# Worked Problems in Binder Design: Three Helices Against a Peptidoglycan Binding-like Domain

The target is a peptidoglycan binding-like domain-containing protein from Hyphomicrobiales. Domains of this family are typically small helical modules associated with the bacterial cell wall.

Target sequence: MTEPDSWGSGATSAAGTKTPQGATLVSRAQTLLNKLGYDVGVPDGLAGEKTRTGVKRFQERNGLAQTGEVTIPLVTQLEALAS

The binder is a 77-residue minibinder built from three helices.

Starting sequence: MSKREVADYFEEGVTYLDNLLARLSPRLRRIFRRKLDGIARDFRREMAKPGDGTTRAERILNRLIDLNVDAVKAIAA

Here is the predicted structure of the unmutated complex.
């Protein structure tokens, strides 16, 4: 098995089985996005297509670059708005 | 997340905080930098441990995020 990333998604998040309840960066972002009305599904800590779309919508409405990426600036902004 | 991904996020968070600190009074900047130094030391210690578990490192990353949020709020105050 020497063909890494030969799949169509190129940036496949093979984050393994890490699912600590409510503590990961990505799950924290997902919870906050849902709270603010950007339905991204279950906060499972996996940045799938729903999460990427919700991130882009949040970024657009808040004048941020629409990367779709969960980043520290993103989570910081989400926390500031939700609290 | 892998250890590499956690470390990348941590570095990003330090960089972002450094940018925020430039907007604070010298007194607040010193307070936040001291807190950052402690968090960074804890993170380096945790990442130096053998194995590929990241749960404790991710909790330290959450502390860094909280510090960034505090800095944003201090700028807005």
């Amino acid at each position: 098995m020497t063909e890494p990333d030969s799949w169509g998604s190129g940036a496949t998040s093979a984050a393994g089985t890490k699912t600590p309840q409510g503590a990961t960066l990505v799950s924290r972002a997902q919870t906050l996005l849902n709270k603010l009305g950007y339905d991204v599904g279950v906060p499972d800590g996996l940045a799938g297509e729903k999460t990427r779309t919700g991130v882009k919508r949040f970024q657009e409405r808040n004048g941020l670059a629409q990367t779709g990426e969960v980043t520290i600036p993103l989570v910081t902004q989400l926390e500031a708005l939700a609290s | 997340m892998s250890k590499r991904e956690v470390a990348d996020y941590f570095e990003e968070g330090v960089t972002y905080l450094d940018n925020l600190l430039a907007r604070l009074s010298p007194r607040l900047r010193r307070i936040f930098r001291r807190k950052l130094d402690g968090i960074a030391r804890d993170f380096r210690r945790e990442m130096a441990k053998p194995g590929d578990g990241t749960t404790r490192a991710e909790r330290i990353l959450n502390r860094l995020i909280d510090l960034n949020v505090d800095a944003v709020k201090a700028i807005a105050a």

All structures and effects here are computed, not measured: each effect comes from comparing how a structure prediction model rates the interfaces.

In the starting model, helices 1 and 3 of the binder hold the target. On helix 1, Tyr9 packs against the target's Leu25 and Ile72 and hydrogen-bonds to the backbone of Val70. Glu12 lies against Thr71, Ile72 and Pro73, with a hydrogen bond to the backbone of Ile72, and Tyr16 covers Pro73 and Thr76. On helix 3, Asn62 hydrogen-bonds to the target's Arg28, and Asp66 forms a salt bridge with it. Ile65 packs among Leu25, Arg28, Ile72 and Val75, Val69 rests on Thr76 and Glu79, and Lys73 hydrogen-bonds to Ser83.

Each round mutates the parent sequence, which is the best design so far. A round's mutations are carried forward only if the prediction improves.

## Met1 to Leu, Asn68 to Asp

Problem: Met1 is in the binder's leading loop and Asn68 is on helix 3. Does the variant with both mutations still hold onto the target as well as before?

Solution: No, it is predicted to hold on less well. Met1 only grazes the target's Leu25 and Arg28, and Leu1 loses even that. Asp68 stays as loosely placed as Asn68, near Thr76 and now Ile72. Losing the loop's light contact may contribute, but the two mutations cannot be separated. The parent sequence stays.

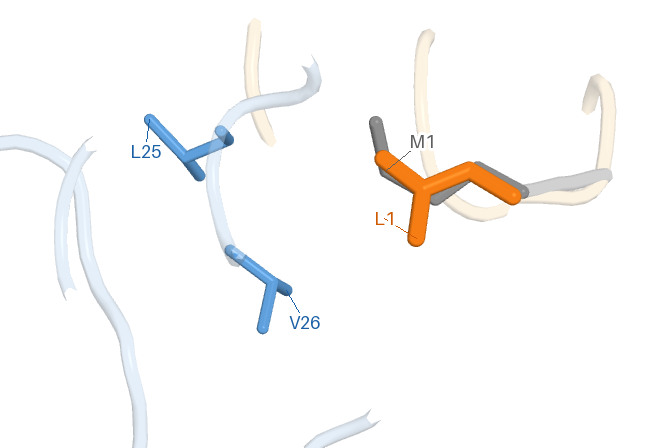
Met1 to Leu, with the old side chain in gray, the new one in orange and the target's Leu25 and Val26 in blue. The close-ups each come from a single predicted structure, whose polar contacts are dashed; a bond that most other predictions lack is treated as absent in the text.

## Tyr16 to Arg, Glu58 to Met, Val72 to Ile

Problem: Tyr16 is on helix 1; Glu58 and Val72 are on helix 3. How does this triple mutation change affinity for the target?

Solution: It probably lowers it, and by a large margin. Tyr16 packs on the target's Pro73 and Thr76, while Glu58 and Val72 make only faint contacts. With all three changed, the model finds no reliable placement for the binder. Trading an aromatic ring for a charged chain beside Pro73 is a plausible cause, though not an isolated one. The parent sequence stays.

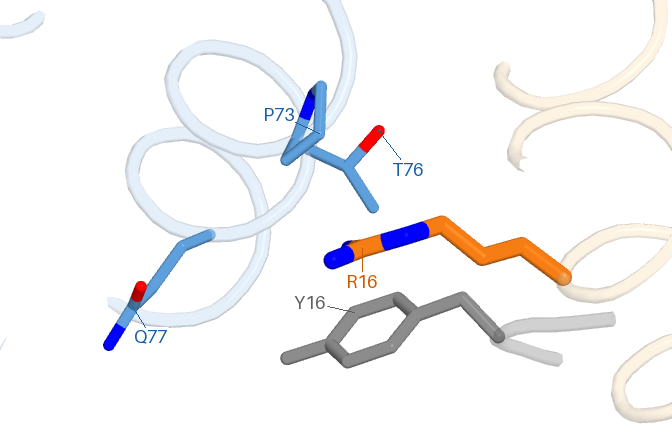
Tyr16 to Arg, with the target's Pro73, Thr76 and Gln77.

## Arg23 to Lys, Asn62 to Glu

Problem: Arg23 is on helix 1 and Asn62 on helix 3. What is the best estimate: do these mutations strengthen, weaken or preserve binding to the target?

Solution: They strengthen it, by this computed estimate. Residue 23 has no lasting contact before or after. Asn62 gives up its hydrogen bond to the target's Arg28, and Glu62 sits lightly near Gln21 and Arg28. Elsewhere, Tyr16 gains a hydrogen bond to Gln77. A negative charge near Arg28 may help, but the contacts at position 62 are thin evidence. Both mutations join the parent sequence.

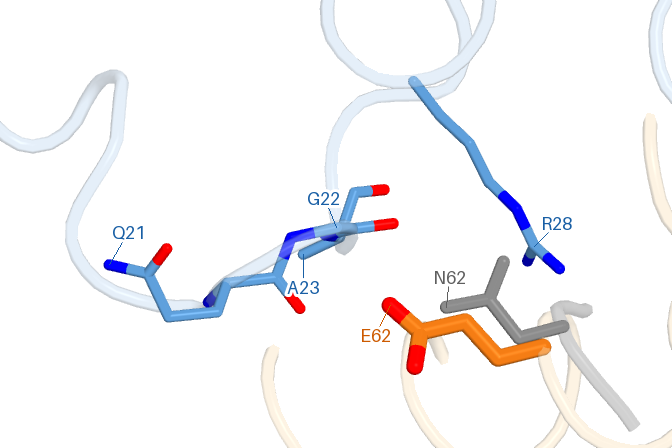
Asn62 to Glu, with the target's Gln21, Gly22, Ala23 and Arg28.

## Glu62 to Leu, Ile65 to Val

Problem: Both positions are on helix 3, and position 62 changes for a second time. Rate this pair as a modification to the binder's binding.

Solution: Beneficial, most likely. Where Glu62 made only light contact, Leu62 packs on the target's Thr24 and Leu25. Val65 keeps Ile72 and adds Val75, and the binder's Leu61 and Leu64 now reach Ile72 as well. In exchange, Tyr9 and Glu12 let go of Ile72. The likely reason is that greasy side chains suit this greasy patch, although the pair is tested only together. Both mutations are carried forward.

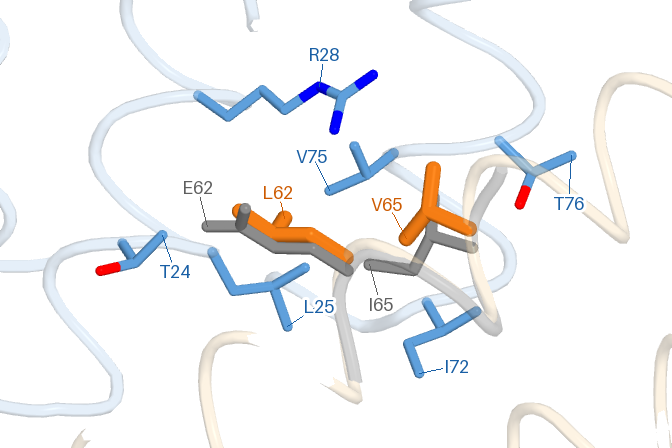
Glu62 to Leu and Ile65 to Val, with the target's Thr24, Leu25, Arg28, Ile72, Val75 and Thr76.

## Met1 to Leu, Lys73 to Val

Problem: Met1 is in the leading loop, and Lys73 is near the end of helix 3. Does this change make the binder a weaker binder of the target?

Solution: Yes, a weaker binder, according to the prediction. Leu1 merely grazes the target's Gln21, and Val73 loses Lys73's slight contact with Ser83. Tyr9 and Glu12 return to Ile72, but Leu64 leaves it. Valine cannot offer the polar end that lysine can present to Ser83, which may matter. The parent sequence stays.

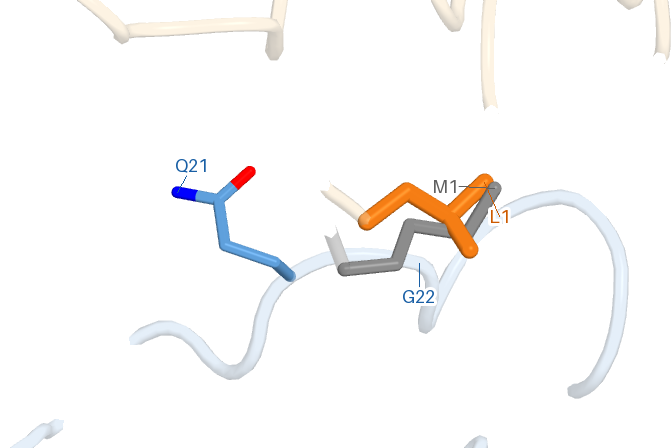
Met1 to Leu, with the target's Gln21 and Gly22.

## Tyr9 to Gln, Asn68 to Asp, Val69 to Arg

Problem: Tyr9 is on helix 1; Asn68 and Val69 are neighbors on helix 3. Does the triple variant hold onto the target as well as before?

Solution: No, it is predicted to hold on far less well. Tyr9 packs on the target's Leu25 and Thr71, and Gln9 keeps only Thr71. Asp68 still packs on Thr76, as Asn68 does. Val69 sits firmly on Thr76 and Glu79, whereas Arg69 makes only loose contact there and at Ser83. Tyr16 also loses its hydrogen bond to Gln77. Glutamine has no ring to lay on Leu25, a likely part of a shared loss. The parent sequence stays.

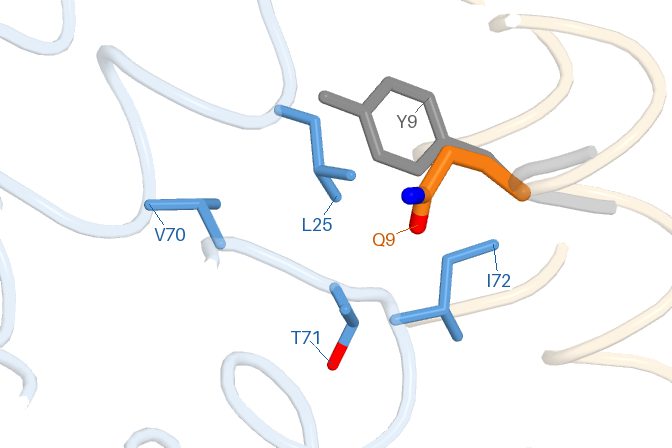
Tyr9 to Gln, with the target's Leu25, Val70, Thr71 and Ile72.

## Met1 to Trp, Glu12 to Ile

Problem: Met1 is in the loop and Glu12 is on helix 1. How does this pair change affinity for the target?

Solution: It probably lowers it greatly. Met1 has no stable contact to lose, but Glu12 packs on the target's Thr71 and Pro73. The variant's pose cannot be trusted, so its new contacts cannot be read. Isoleucine removes the acid's charge, which may be costly here, but the bulky Trp1 is also a suspect. The parent sequence stays.

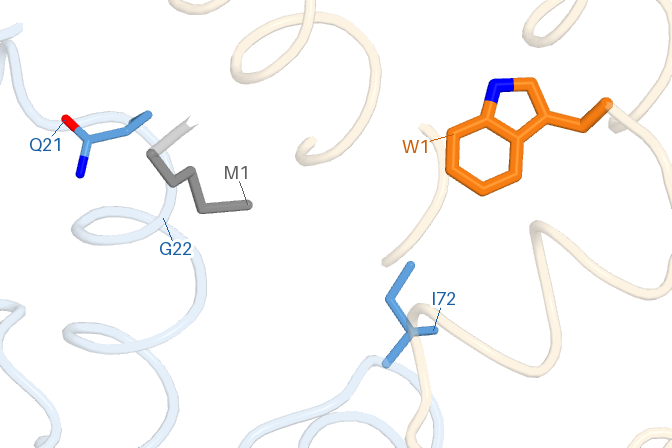
Met1 to Trp, with the target's Gln21, Gly22 and Ile72.

## Glu12 to Ser, Tyr16 to Val, Asp66 to Tyr

Problem: Two positions are on helix 1, and Asp66 is on helix 3. Do these mutations strengthen, weaken or preserve binding to the target?

Solution: They weaken it severely, by this computed estimate. The parent has Glu12 on the target's Thr71 and Pro73, Tyr16 on Pro73 and Thr76 with a hydrogen bond to Gln77, and Asp66 in a salt bridge with Arg28. All three anchors change at once, and no dependable complex is predicted. Tyrosine cannot replace the negative charge facing Arg28, one plausible cause among three. The parent sequence stays.

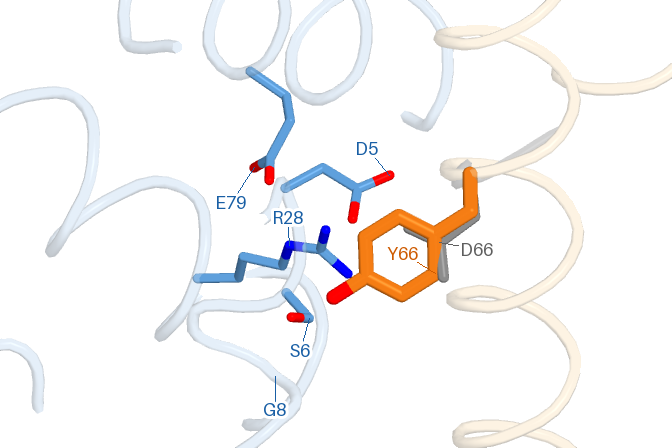
Asp66 to Tyr, with the target's Asp5, Ser6, Gly8, Arg28 and Glu79.

## Tyr16 to His, Arg59 to Asp, Leu64 to Tyr

Problem: Tyr16 is on helix 1; Arg59 and Leu64 are on helix 3. Rate this triple mutation as a modification to the binder's binding.

Solution: Harmful, most likely, and strongly so. Tyr16 packs on the target's Pro73 and Thr76 and hydrogen-bonds to Gln77, Leu64 packs on Ile72, and Arg59 has no lasting contact. The model cannot place the variant with confidence. Histidine's smaller, more polar ring may cover Pro73 less well, but the larger residue at 64 could be as much to blame. The parent sequence stays.

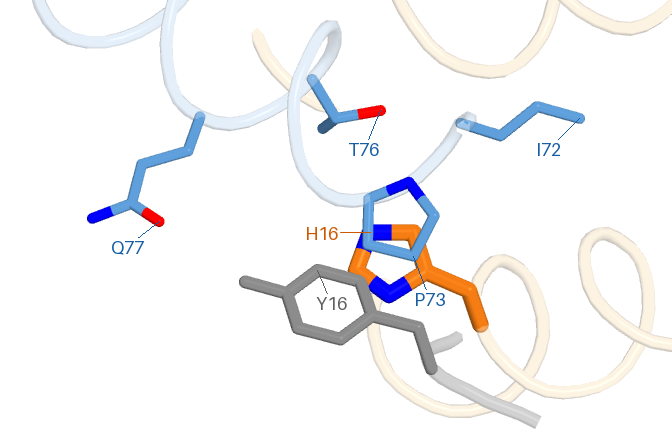
Tyr16 to His, with the target's Ile72, Pro73, Thr76 and Gln77.

## Glu58 to Asn, Val65 to Tyr

Problem: Both residues are on helix 3. Does this change make the binder a weaker binder of the target?

Solution: Yes, a much weaker binder, by prediction. Glu58 only skims the target's Ala23 and Thr24, while Val65 packs on Ile72 and Val75. The modelled complex loses its definition. Tyrosine is far larger than valine and may not fit where Val65 does, though the pair leaves this unproven. The parent sequence stays.

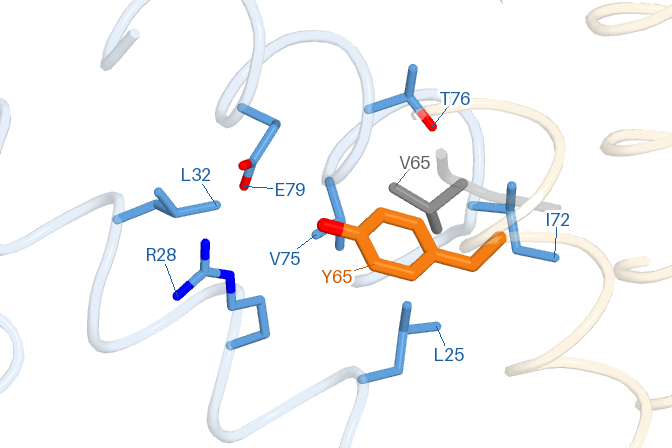
Val65 to Tyr, with the target's Leu25, Arg28, Leu32, Ile72, Val75, Thr76 and Glu79.

## Glu58 to Thr, Asp66 to Trp

Problem: Both residues are again on helix 3. Does the variant still hold onto the target as well as before?

Solution: No, it is predicted to hold on far less well. Glu58 has only a marginal contact with the target's Ala23 and Thr24, but Asp66 forms the salt bridge with Arg28. The variant yields no trustworthy pose. Tryptophan is uncharged and cannot form that salt bridge, the likelier reason of the two. The parent sequence stays.

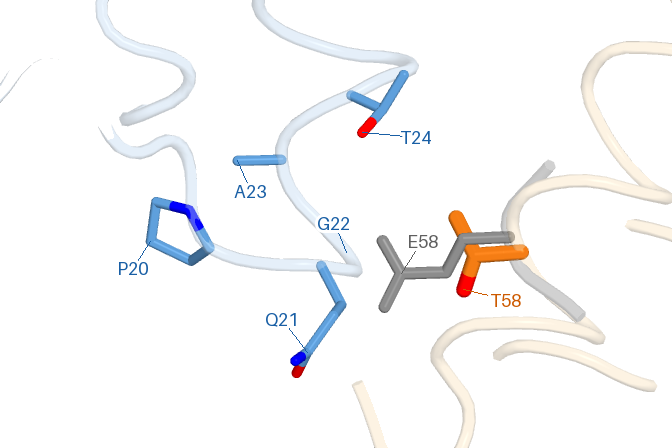
Glu58 to Thr, with the target's Pro20, Gln21, Gly22, Ala23 and Thr24.

## Glu12 to Asp, Thr55 to Ala

Problem: Glu12 is on helix 1, and Thr55 is on helix 3. How does this pair change affinity for the target?

Solution: It probably leaves it about unchanged. Asp12 stays near the target's Thr71 and Pro73 but touches them more lightly than Glu12, and Tyr16 loses its hydrogen bond to Gln77. Residue 55 has no stable contact either way. Aspartate is shorter but keeps the negative charge, which may be why the change is tolerated. Without a gain, neither mutation is carried forward.

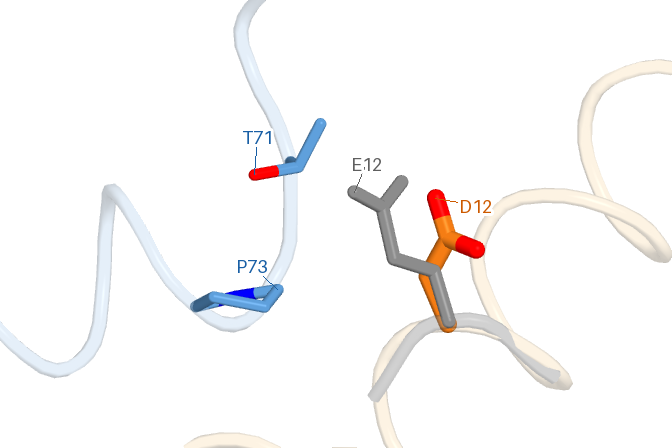
Glu12 to Asp, with the target's Thr71 and Pro73.

## Thr55 to Ile, Arg59 to Glu, Asn68 to Arg

Problem: All three positions are on helix 3. Do these mutations strengthen, weaken or preserve binding to the target?

Solution: They weaken it badly, by this computed estimate. Only Asn68 has a firm contact in the parent, packing on the target's Thr76. The variant has no reliable pose. Arginine is longer than asparagine and charged, so it may sit poorly against Thr76, but the other two mutations are not cleared. The parent sequence stays.

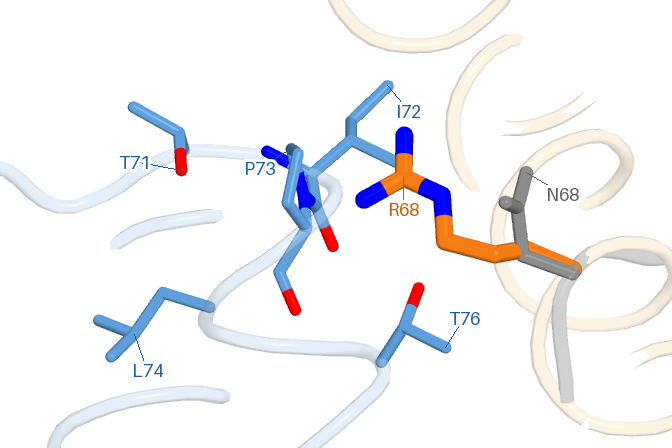
Asn68 to Arg, with the target's Thr71, Ile72, Pro73, Leu74 and Thr76.

## Glu12 to Lys, Tyr16 to Val, Glu58 to Met

Problem: Glu12 and Tyr16 are on helix 1, one turn apart, and Glu58 is on helix 3. Rate this triple mutation as a modification to the binder's binding.

Solution: Harmful, most likely, and by a wide margin. Glu12 packs on the target's Thr71 and Pro73, Tyr16 on Pro73 and Thr76 with a hydrogen bond to Gln77, and Glu58 contributes little. The prediction no longer settles on one arrangement. Valine removes the ring over Pro73 while lysine reverses a charge beside it; either could be responsible. The parent sequence stays.

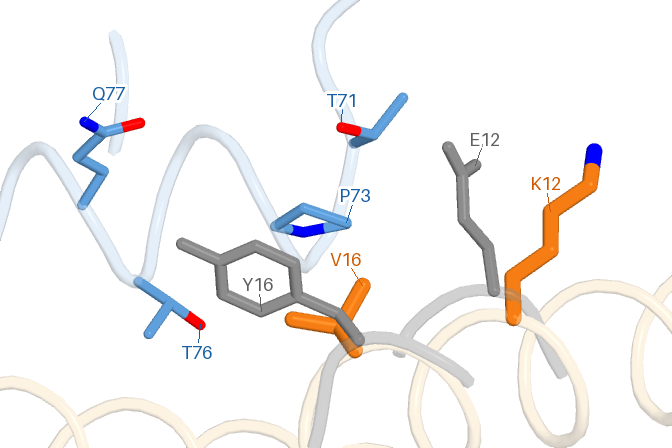
Glu12 to Lys and Tyr16 to Val, with the target's Thr71, Pro73, Thr76 and Gln77.

## Glu12 to Asp, Leu20 to Asn, Asp37 to Ala

Problem: Glu12 and Leu20 are on helix 1, and Asp37 is on helix 2. Does this change make the binder a weaker binder of the target?

Solution: Not weaker; stronger, in fact, by prediction. Yet Asp12 packs only on the target's Pro73, where Glu12 also reached Thr71, and positions 20 and 37 have no lasting contact before or after. The contacts do not explain the gain. Glu12 to Asp brought none when paired with Thr55 to Ala, so its companions or the combination may matter. All three mutations join the parent sequence.

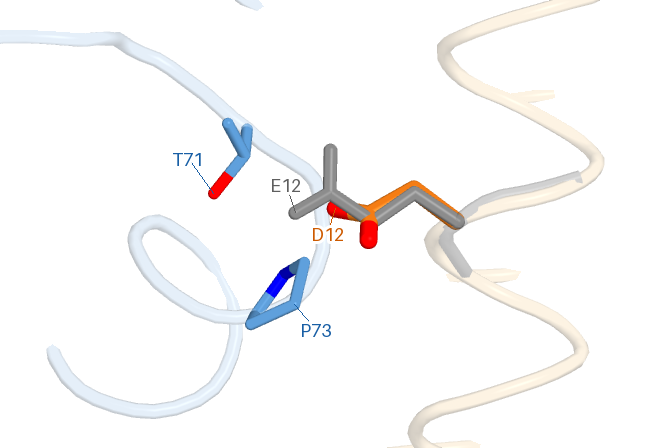
Glu12 to Asp, with the target's Thr71 and Pro73.

## Tyr16 to Phe, Ala22 to Pro, Lys35 to Glu

Problem: Tyr16 and Ala22 are on helix 1, and Lys35 is on helix 2. Does the variant still hold onto the target as well as before?

Solution: No, it is predicted to hold on less well. Phe16 packs on the target's Pro73 and Thr76 just as Tyr16 does, but Asp12 loses Pro73. Positions 22 and 35 touch nothing steadily. Proline tends to disrupt helices, so Ala22 to Pro may disturb helix 1, though this is not isolated. The parent sequence stays.

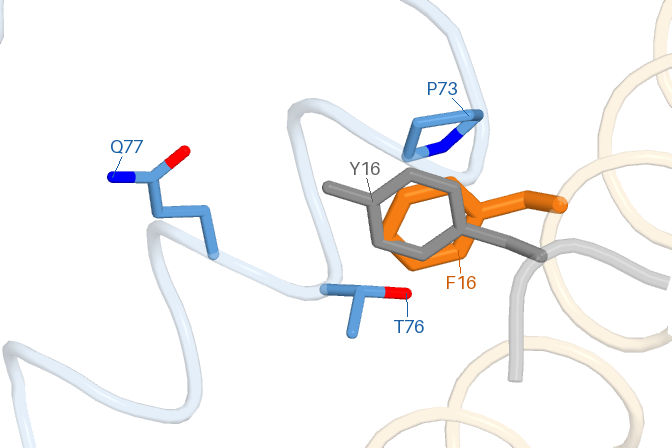
Tyr16 to Phe, with the target's Pro73, Thr76 and Gln77.

## Gly13 to Pro, Leu62 to Lys

Problem: Gly13 is on helix 1 and Leu62 on helix 3. How does this pair change affinity for the target?

Solution: It probably lowers it sharply. Gly13 has a passing contact with the target's Ile72, while Leu62 packs on Ala23, Thr24, Leu25 and Arg28. No credible pose survives. Lysine puts a positive charge near the positive Arg28, a plausible fault, but a proline in helix 1 is another. The parent sequence stays.

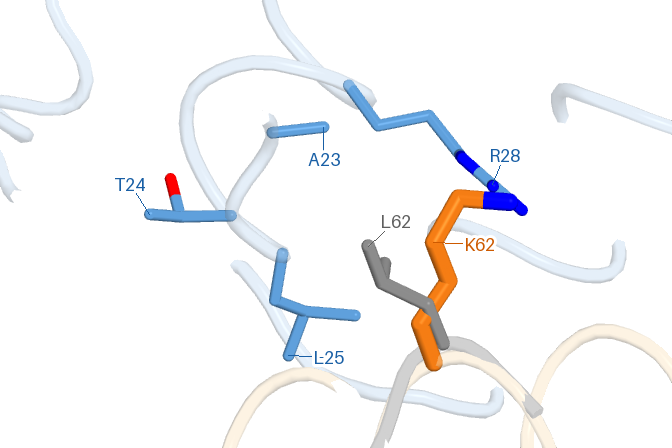
Leu62 to Lys, with the target's Ala23, Thr24, Leu25 and Arg28.

## Leu64 to Ile, Asn68 to Ala

Problem: Both residues are on helix 3. Do these mutations strengthen, weaken or preserve binding to the target?

Solution: They weaken it, by this computed estimate. Ile64 still packs on the target's Ile72, and Ala68 still packs on Thr76. The one listed loss is elsewhere, where Asp12 leaves Pro73. The contacts at the mutated positions therefore do not account for the result. The parent sequence stays.

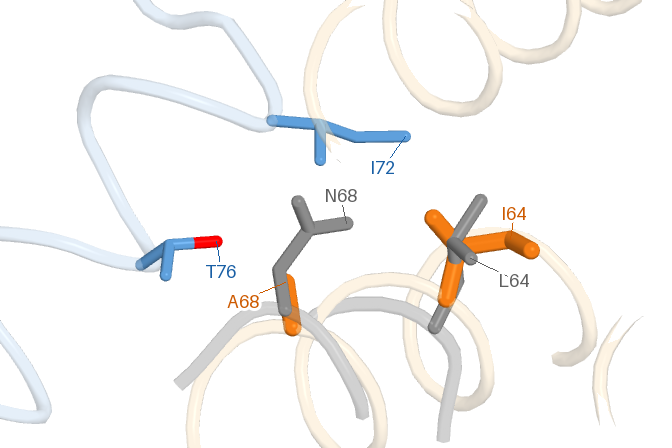
Leu64 to Ile and Asn68 to Ala, with the target's Ile72 and Thr76.

## Tyr16 to Phe, Arg59 to Ala

Problem: Tyr16 is on helix 1 and Arg59 on helix 3. Rate this pair as a modification to the binder's binding.

Solution: Neutral, most likely. Phe16 keeps the packing on the target's Pro73 and Thr76, and Ala59 gives up only a weak contact with Gln21. The aromatic ring seems to matter more here than tyrosine's hydroxyl. With no gain, the parent sequence stays.

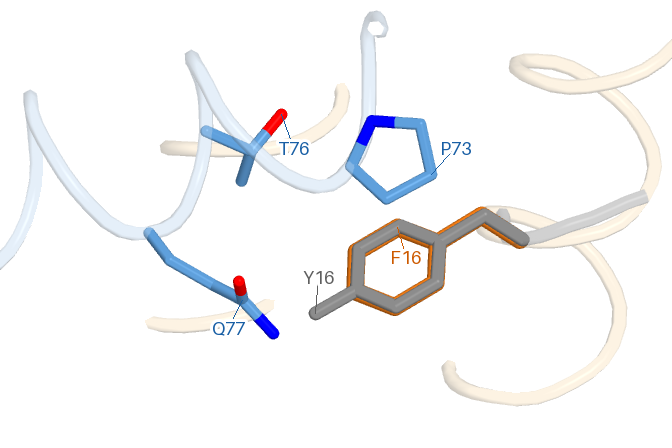
Tyr16 to Phe, with the target's Pro73, Thr76 and Gln77.

## The final design

The best design is the parent sequence left by the round of Glu12 to Asp, Leu20 to Asn and Asp37 to Ala. It also carries Arg23 to Lys, Ile65 to Val and, by way of glutamate, Asn62 to Leu. It is predicted to bind far better than the starting design, with a confidently modelled interface.

Final sequence: MSKREVADYFEDGVTYLDNNLAKLSPRLRRIFRRKLAGIARDFRREMAKPGDGTTRAERILLRLVDLNVDAVKAIAA

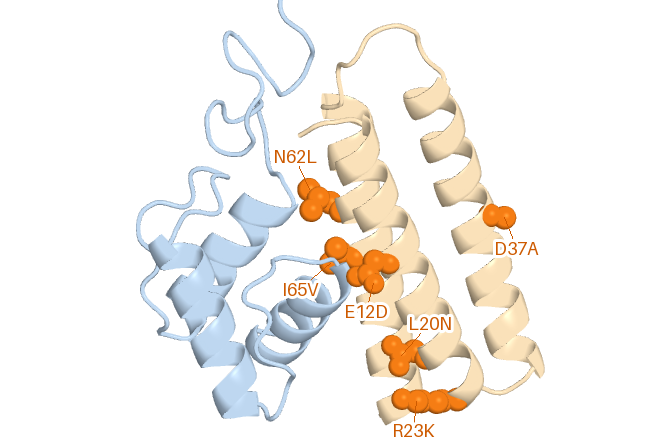
The whole final complex, with the target in pale blue, the binder in pale orange and the side chains that differ from the start as orange spheres.

## What this target wants from a binder

The predictions favor a greasy strip on helix 3 against the target's Leu25, Ile72 and Val75. Leu61, Leu64 and Val65 all meet Ile72, and Leu62 covers the area from Ala23 to Arg28. Medium-sized aliphatic side chains suit these positions. Tyrosine at 64 or 65 and lysine at 62 appear only in rounds that fail badly, always with other mutations.

Beside that strip, position 66 favors an acid to pair with the target's Arg28; both aromatic replacements coincide with large predicted losses. Val69 is best left to pack on Thr76 and Glu79, and Asn68 is best left alone, since no round that changes it improves the prediction.

On helix 1, position 16 favors a flat aromatic ring over Pro73 and Thr76. Phenylalanine keeps those contacts, while arginine, histidine and valine occur only in rounds with large losses. Tyr9 is worth keeping for Leu25 and Thr71. Position 12 favors an acid: aspartate is tolerated and sits in the final design, whereas serine, isoleucine and lysine accompany failures.

Prolines within helix 1 are best avoided, as are several simultaneous changes to anchor residues. Most of these lessons come from combined mutations, so they are leads to test one at a time. The gain that came with Leu20 to Asn and Asp37 to Ala, far from any steady contact, is a reminder that contacts do not explain everything.